Q: What is the target?

A: It is PRTRC system protein C from Gammaproteobacteria, possibly a single domain of it, paired here with a helical minibinder of 92 residues. All structures and outcomes are computed rather than measured, so every effect on binding is a prediction.

Q: The target sequence is: MQTINLLRRTFKIGSAIVDDPVPGLPLETAQQILSATYPQVRWTTLYETDGLLVGNTLQYEFLIPPVKTNG

The binder starts as: SNSRRERRRRIIQLMRGLFSSMIEELEEEGNEELMEELSKDYNEVMREVKKNGDNIAAIIRKFERMVEKFSDDHPDIAEKLEAFIEELRELQ

Modelled complex:
């Protein structure tokens, strides 16, 4: 049993909030798996200090740079 | 230095454990209002750790303010926070 924080992780990607695909594994592993569905997270880095408490979860937001819109 | 980086990681790990435990207890009691207040406090301290992670004294001062805030109405929470301050002092 892994009980180090007891709180579930969630990940915010733009407006989407997704559950942790790999509870108990490092943030890097979660990011790697999420990048299969959300490729934009590949360009970002999560740190443990990015986690914020939201209710009973620890929410990590991927800060996605805005897409450049020019011709 | 490596020792400063390791100390910051330790502080983060200890904070997450403390607040997770308190949040879980409050969730079992159904005290949503206090859960939200503690989450706000955690997030404020984490912003300080991100900004000035080497300044343990500033982090301790934020915890001392939390102790004062809770000491009258929630002495059990204040006690846990006081014990945590002692752990932080050993990291100074």
């Amino acid at each position: 049993m892994q009980t180090i924080n007891l709180l579930r992780r969630t990940f915010k990607i733009g407006s989407a909030i997704v559950d942790d695909p790999v509870p108990g594994l490092p943030l890097e592993t979660a990011q790697q798996i999420l990048s299969a569905t959300y490729p934009q997270v590949r360009w970002t880095t999560l740190y443990e200090t990015d986690g914020l408490l939201v209710g009973n979860t620890l929410q990590y937001e991927f800060l996605i740079p805005p897409v450049k819109t020019n011709g | 230095s490596n020792s400063r980086r390791e100390r910051r990681r330790r502080i983060i790990q200890l904070m997450r454990g403390l607040f997770s435990s308190m949040i879980e207890e409050l969730e079992e009691e159904g005290n949503e209002e206090l859960m939200e207040e503690l989450s706000k406090d955690y997030n404020e301290v984490m912003r300080e750790v991100k900004k000035n992670g080497d300044n343990i004294a500033a982090i301790i001062r934020k915890f001392e303010r939390m102790v004062e805030k809770f000491s009258d109405d929630h002495p059990d929470i204040a006690e846990k926070l006081e014990a945590f301050i002692e752990e932080l002092r050993e990291l100074q």

Where do they meet?

A: The target's site combines a loop from Ile4 to Leu7, helical Glu48, Thr49 and Asp50, strand residues Leu52, Leu53, Leu58 and Tyr60, and loop residues Gly51, Gly55 and Asn56. The binder meets it with its first two helices. Replacements are always in the binder, and each variant is compared with the parent sequence, the best design up to that point.

Q: What happens with Ser20 to Ala, in the first helix?

A: It is predicted to bind better. Serine rests against the target's Leu7, while alanine reaches both Leu6 and Leu7, and binder Asn43 gains side-chain contact with target Leu53. A methyl group probably suits these leucines better than a polar hydroxyl. Ala20 enters the parent sequence.

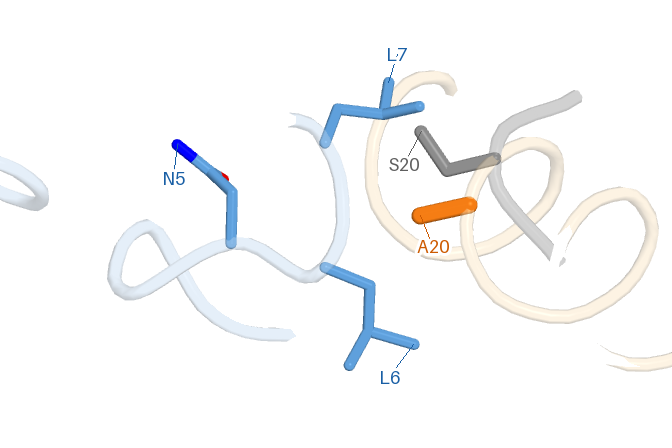
Ser20 to Ala with target Asn5, Leu6 and Leu7, the old side chain in gray, the new in orange and the target's residues in blue. Only one of the repeated predictions is pictured each time, with dashes for its possible hydrogen bonds; the text counts only contacts that most of the models share.

Q: And Arg9 to Trp, Glu27 to Asp and Ser39 to Val together?

A: Predicted binding is far worse, with no reliable placement on the target. In the parent sequence, Arg9 has no lasting contact, Glu27 hydrogen-bonds to target Asn56, and Ser39, in the second helix, touches target Leu53 and hydrogen-bonds to the Gly55 backbone. Aspartate may be too short and valine too bulky, but the effects cannot be separated.

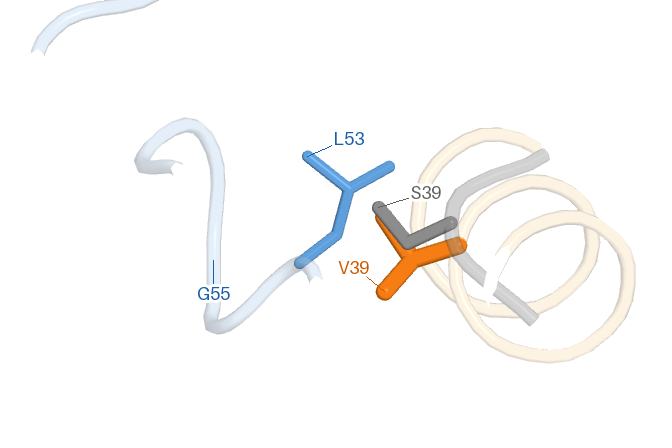
Ser39 to Val, with target Leu53 and Gly55.

Q: What about Ile23 to Lys?

A: This variant is predicted to bind far worse. In the parent sequence, Ile23 lies along the first helix against target Asn56; with lysine, the complex has no dependable arrangement. A charge is probably costly to bury where a compact hydrophobic side chain fits, so isoleucine stays.

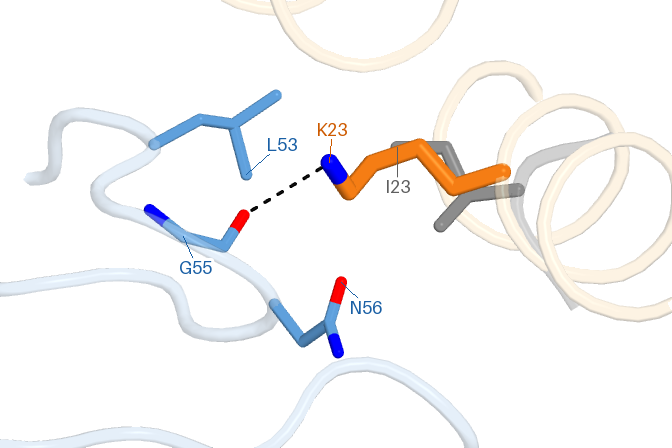
Ile23 to Lys, with target Leu53, Gly55 and Asn56.

Q: How do Gln13 to Leu and Ala20 to Tyr fare?

A: The pair is predicted to bind worse, and its position on the target is uncertain. Gln13 has no regular contact to lose, whereas Ala20 nestles against target Leu6 and Leu7. Crowding by the tyrosine ring is plausible, though this pair alone cannot show it.

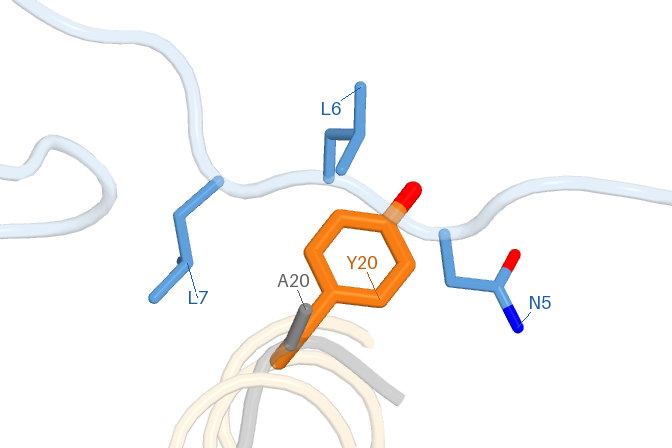
Ala20 to Tyr, with target Asn5, Leu6 and Leu7.

Q: What comes of Glu27 to Lys with Tyr42 to Gln?

A: Far worse binding is predicted, and no clear binding mode emerges. Lysine cannot accept a hydrogen bond from target Asn56 as Glu27 can. In the second helix, glutamine lacks the broad ring that Tyr42 lays across target Leu53 and Leu58. Either loss could be responsible.

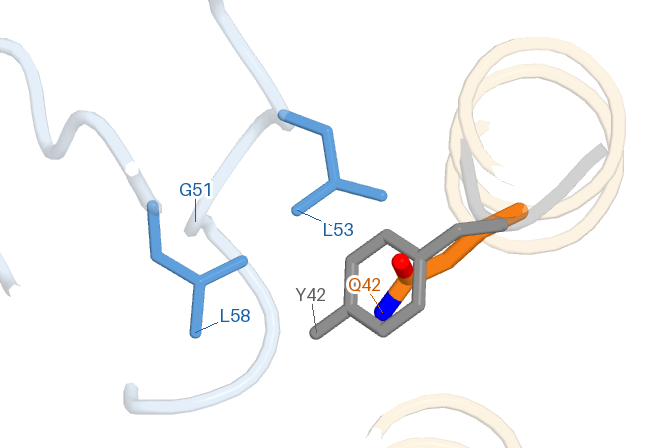
Tyr42 to Gln, with target Gly51, Leu53 and Leu58.

Q: And Gln13 to Glu, Ala20 to Gln and Met46 to Glu?

A: Together they are predicted to bind far worse, leaving the docking unresolved. Glutamine brings a longer, polar group to Ala20's place by the target's leucines. Met46 leans on target Thr49, and a glutamate there might be repelled by the target's Glu48 and Asp50. Neither explanation is isolated, and the parent sequence stands.

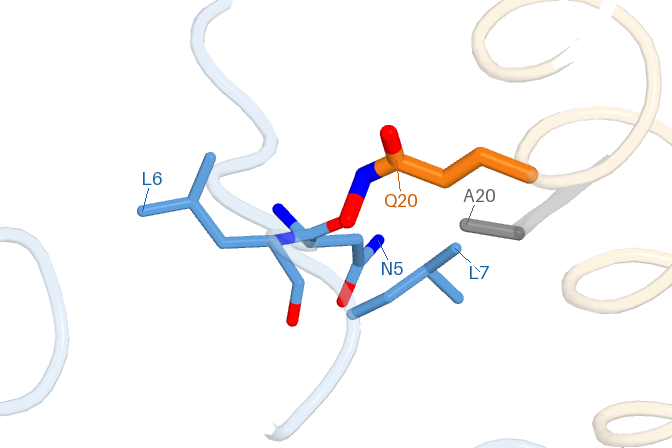
Ala20 to Gln, with target Asn5, Leu6 and Leu7.

Q: What about Glu24 to Tyr with Ser39 to Ala?

A: This variant is predicted to bind better. Neither residue at position 24, in the first helix, holds a consistent target contact in this comparison. Ala39 keeps serine's contact with target Leu53 but gives up the hydrogen bond to Gly55, so that bond appears dispensable. A small nonpolar group may suit the spot, and alanine favors helices, but the credit cannot be divided. Both replacements are carried forward.

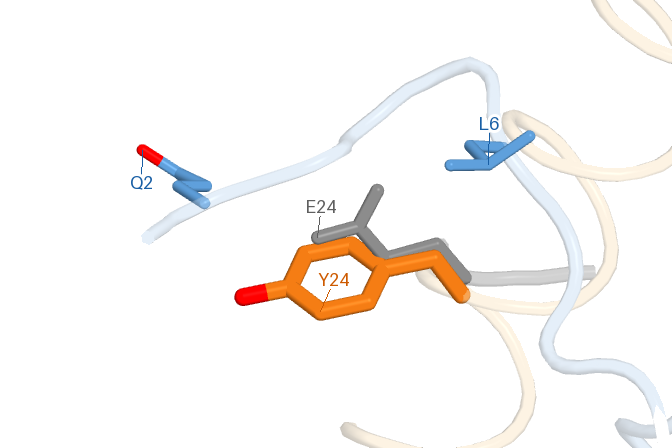
Glu24 to Tyr, with target Gln2 and Leu6.

Q: Does Asp54 to Gly matter?

A: Predicted binding is about the same. This binder loop position does not engage the target with either residue, so the parent sequence keeps aspartate.

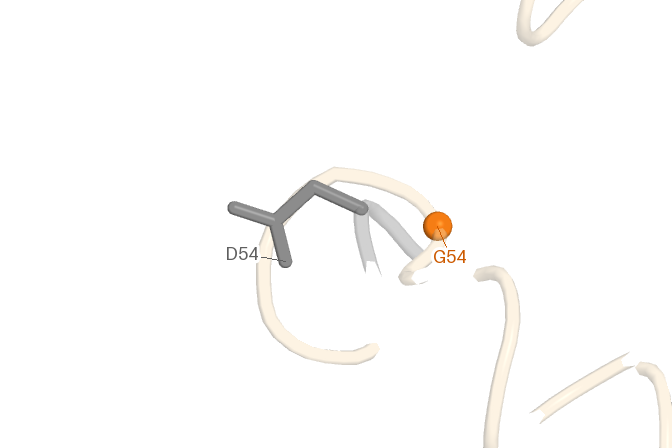
Asp54 to Gly, with no target residue close enough to draw.

Q: What happens with Arg16 to Gln, Gly17 to Arg and Phe70 to Leu?

A: The combination is predicted to bind better. Arg16, in the first helix, forms a salt bridge with target Glu48, hydrogen-bonds to its backbone and to Tyr60, and touches Leu58. Gln16 has just a hydrogen bond to Glu48. Position 17 only grazes target Asn5 before and after, and position 70, in the third helix, stays off the interface. The contacts do not explain the gain, although replacing glycine may steady the helix. All three join the parent sequence.

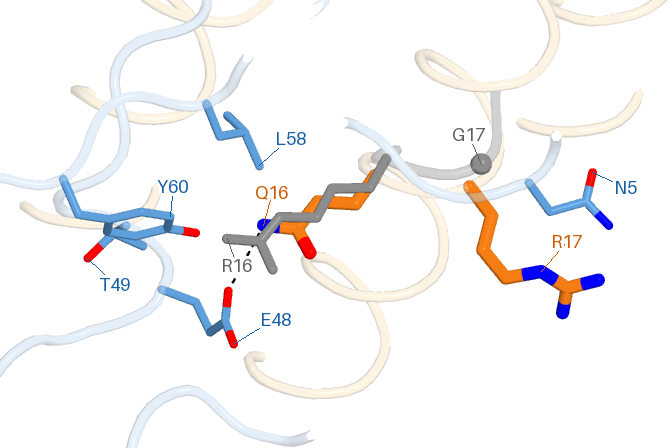
Arg16 to Gln and Gly17 to Arg, with target Asn5, Glu48, Thr49, Leu58 and Tyr60.

Q: And Met35 to Ile?

A: It is predicted to bind about equally well. Both hydrophobic side chains reach from the second helix to target Gly55. Binder Gln16 also picks up target Leu7, and binder Ser21 forms a backbone hydrogen bond with target Ile4, without evident benefit. Methionine stays.

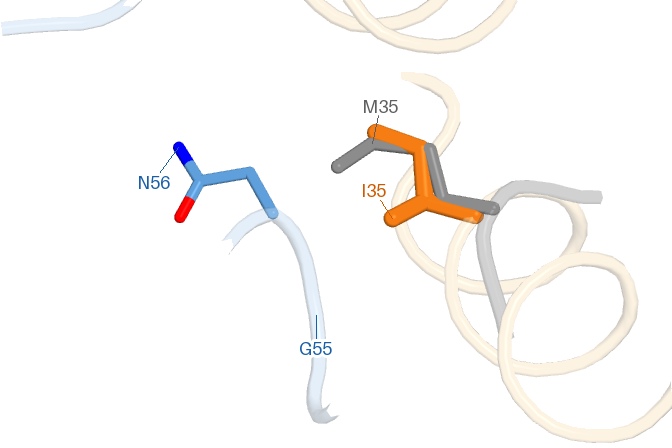
Met35 to Ile, with target Gly55 and Asn56.

Q: What about Lys51 to Glu, Ser71 to Ala and Ile77 to Leu?

A: The prediction is essentially unchanged. These binder positions, in the second, third and fourth helices, have no sustained target contact before or after, which may be why even a charge reversal is tolerated. None is kept.

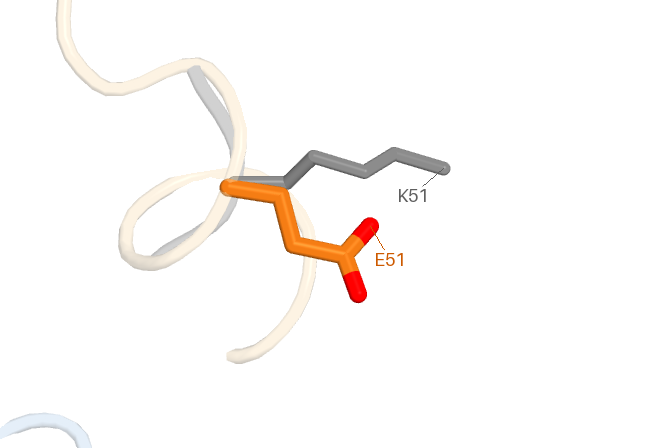
Binder Lys51 to Glu, with no target residue near enough to show.

Q: How do Ser3 to Phe, Arg8 to Ile and Arg9 to Glu fare?

A: Modeled binding stays about level. These positions early in the first helix make no regular contact in either form. Binder Lys50 stops resting against target Thr49, at no apparent cost. The parent sequence is retained.

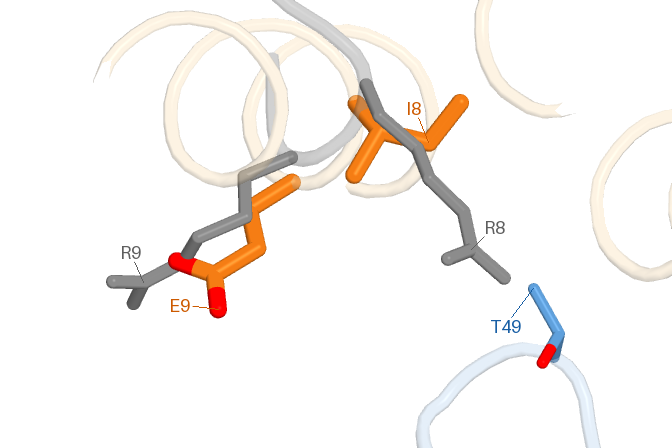
Arg9 to Glu and Arg8 to Ile, with target Thr49.

Q: And Gln16 to Leu, Phe19 to Gln and Asn43 to Val?

A: This variant is predicted to bind far worse and cannot be placed with confidence. Leucine cannot reproduce Gln16's hydrogen bond to target Glu48. Asn43 touches target Leu52 and Leu53 and hydrogen-bonds to the Leu53 backbone, a bond valine's side chain cannot make. Phe19 only brushes target Leu7 and Leu53, but might support the binder's fold. Any of these changes could contribute.

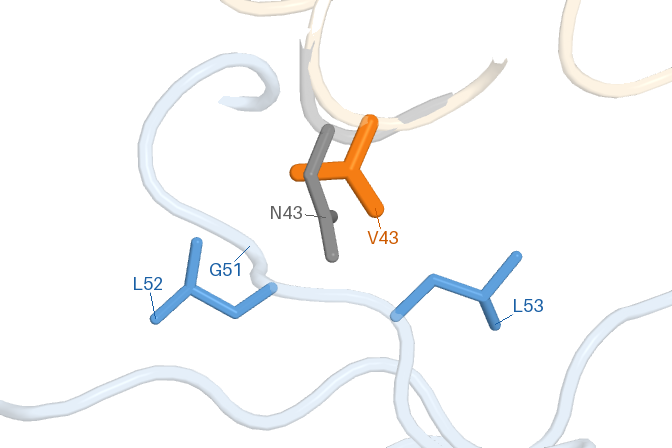
Asn43 to Val, laid onto the parent sequence's pose, with target Gly51, Leu52 and Leu53.

Q: What does Ala39 to Ile do?

A: Binding is predicted to be worse. Isoleucine keeps the contact with target Leu53 and adds Gly55, and binder Gln16 gains target Leu7. However, Gln16 loses its hydrogen bond to target Glu48, while binder Ile23 and Met35 come away from target Asn56 and Gly55, respectively. The larger, branched side chain seems to wedge the surfaces apart, which also fits the earlier variant containing Val39. Alanine stays.

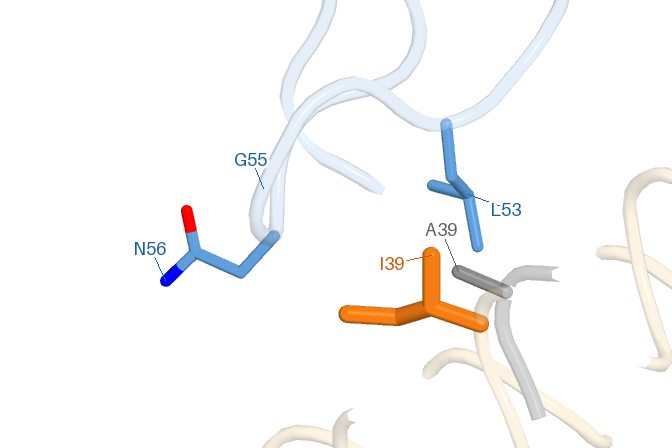
Ala39 to Ile, with target Leu53, Gly55 and Asn56.

Q: What about Leu34 to Ala with Met35 to Ile?

A: No real change in binding is predicted. Position 34 has no persistent target contact with either residue. Ile35 again takes over methionine's contact with target Gly55, and binder Gln16 again reaches target Leu7. Neither replacement is adopted.

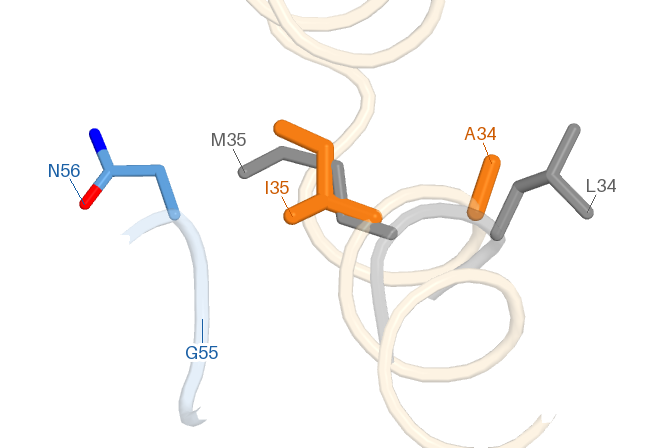
Met35 to Ile and Leu34 to Ala, with target Gly55 and Asn56.

Q: And Ala20 to Tyr on its own?

A: It is predicted to bind worse. Tyrosine touches the same target residues that alanine now does, Asn5, Leu6 and Leu7, so its bulk brings no new partner. Taken with the serine and glutamine variants, this suggests a close fit that favors a small, nonpolar side chain. Ala20 remains.

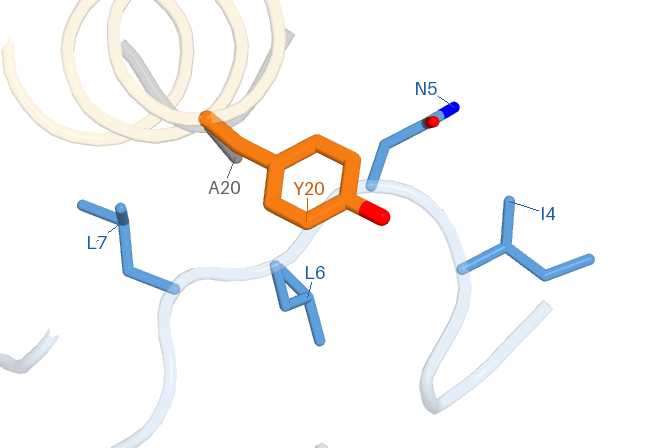
Ala20 to Tyr, with target Ile4, Asn5, Leu6 and Leu7.

Q: What follows from Asp72 to Glu?

A: Predicted binding holds roughly steady. The replacement preserves the charge at a third-helix position that stays clear of the target, and it is not carried forward.

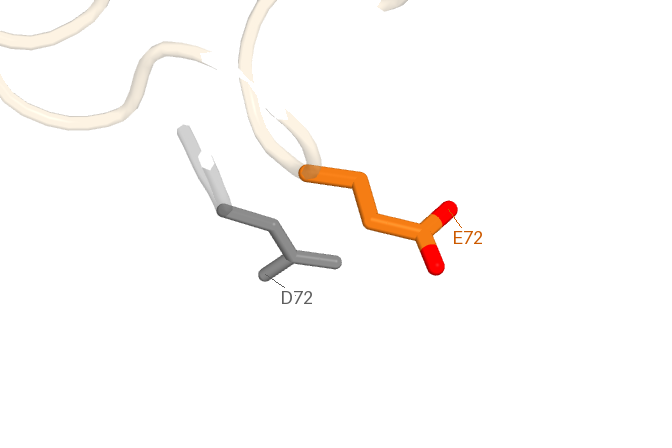
Asp72 to Glu, with no target residue within drawing range.

Q: And Met15 to Ile with Asn55 to Asp?

A: The variant is predicted to bind much like the parent sequence, which stays. Neither the first-helix position nor the loop position engages the target, before or after. Binder Gln16 loses its hydrogen bond to target Glu48, and binder Asn43 its side-chain contact with target Leu53, so neither seems essential.

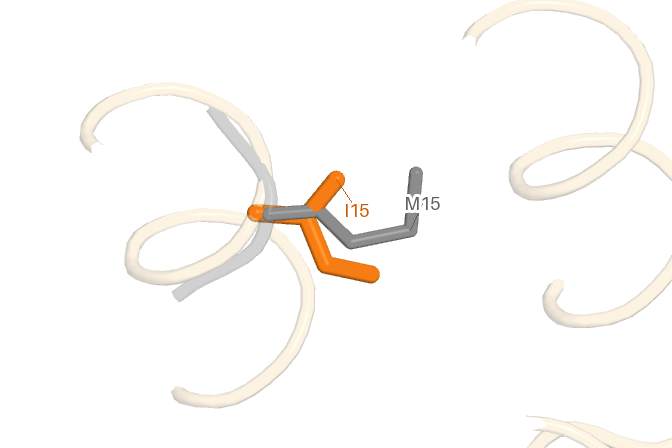
Met15 to Ile, with no target residue close enough to appear.

Q: What about Gln16 to Ser, Phe19 to Leu and Val49 to Leu?

A: Far worse binding is predicted, with no trustworthy arrangement of the complex. Serine may be too short to reach target Glu48, though losing that bond was just tolerated. Phe19 skims target Leu7 and Leu53, and binder Val49 skims target Thr49, so reshaping them might disturb how the helices fit together. The cause remains unresolved.

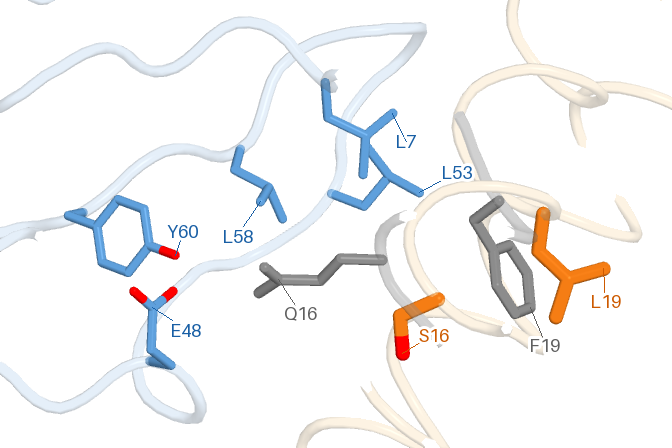
Gln16 to Ser and Phe19 to Leu, laid onto the parent sequence's pose, with target Leu7, Glu48, Leu53, Leu58 and Tyr60.

Q: Which design is best overall?

A: It carries Arg16 to Gln, Gly17 to Arg, Ser20 to Ala, Glu24 to Tyr, Ser39 to Ala and Phe70 to Leu. It is predicted to bind far better than the starting design, with a confidently modeled interface in which Tyr24 now rests against target Ile4.

Its sequence is: SNSRRERRRRIIQLMQRLFASMIYELEEEGNEELMEELAKDYNEVMREVKKNGDNIAAIIRKFERMVEKLSDDHPDIAEKLEAFIEELRELQ

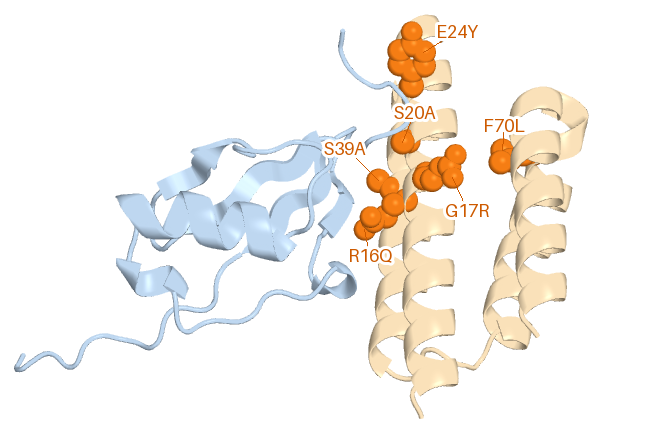
The whole final complex, with the target pale blue, the binder pale orange and side chains that differ from the start as orange spheres.

Q: So what does this target want from a binder?

A: The predictions favor small side chains where the binder's helices seem to approach most closely: alanine at 20, against the target's Asn5 to Leu7 loop, and alanine at 39, against its Leu53. They also favor hydrophobic Ile23 by target Asn56. Single replacements support each of these.

The rest has weaker support, from modeled contacts and combined replacements. Binder Tyr42 covers target Leu53 and Leu58, Ile12 and Met46 meet target Thr49, and either methionine or isoleucine at 35 serves against target Gly55. Polar binder residues complete the interface: Gln16 pairs with target Glu48, Glu27 with Asn56, Asn43 with the Leu53 backbone and Lys50 with Asp50.

The predictions argue against bulk at 20 or 39 and against lysine at 23. They also suggest caution with Gln16, Phe19 and Glu27, since every variant replacing one of them is predicted to bind far worse, though always with other replacements present.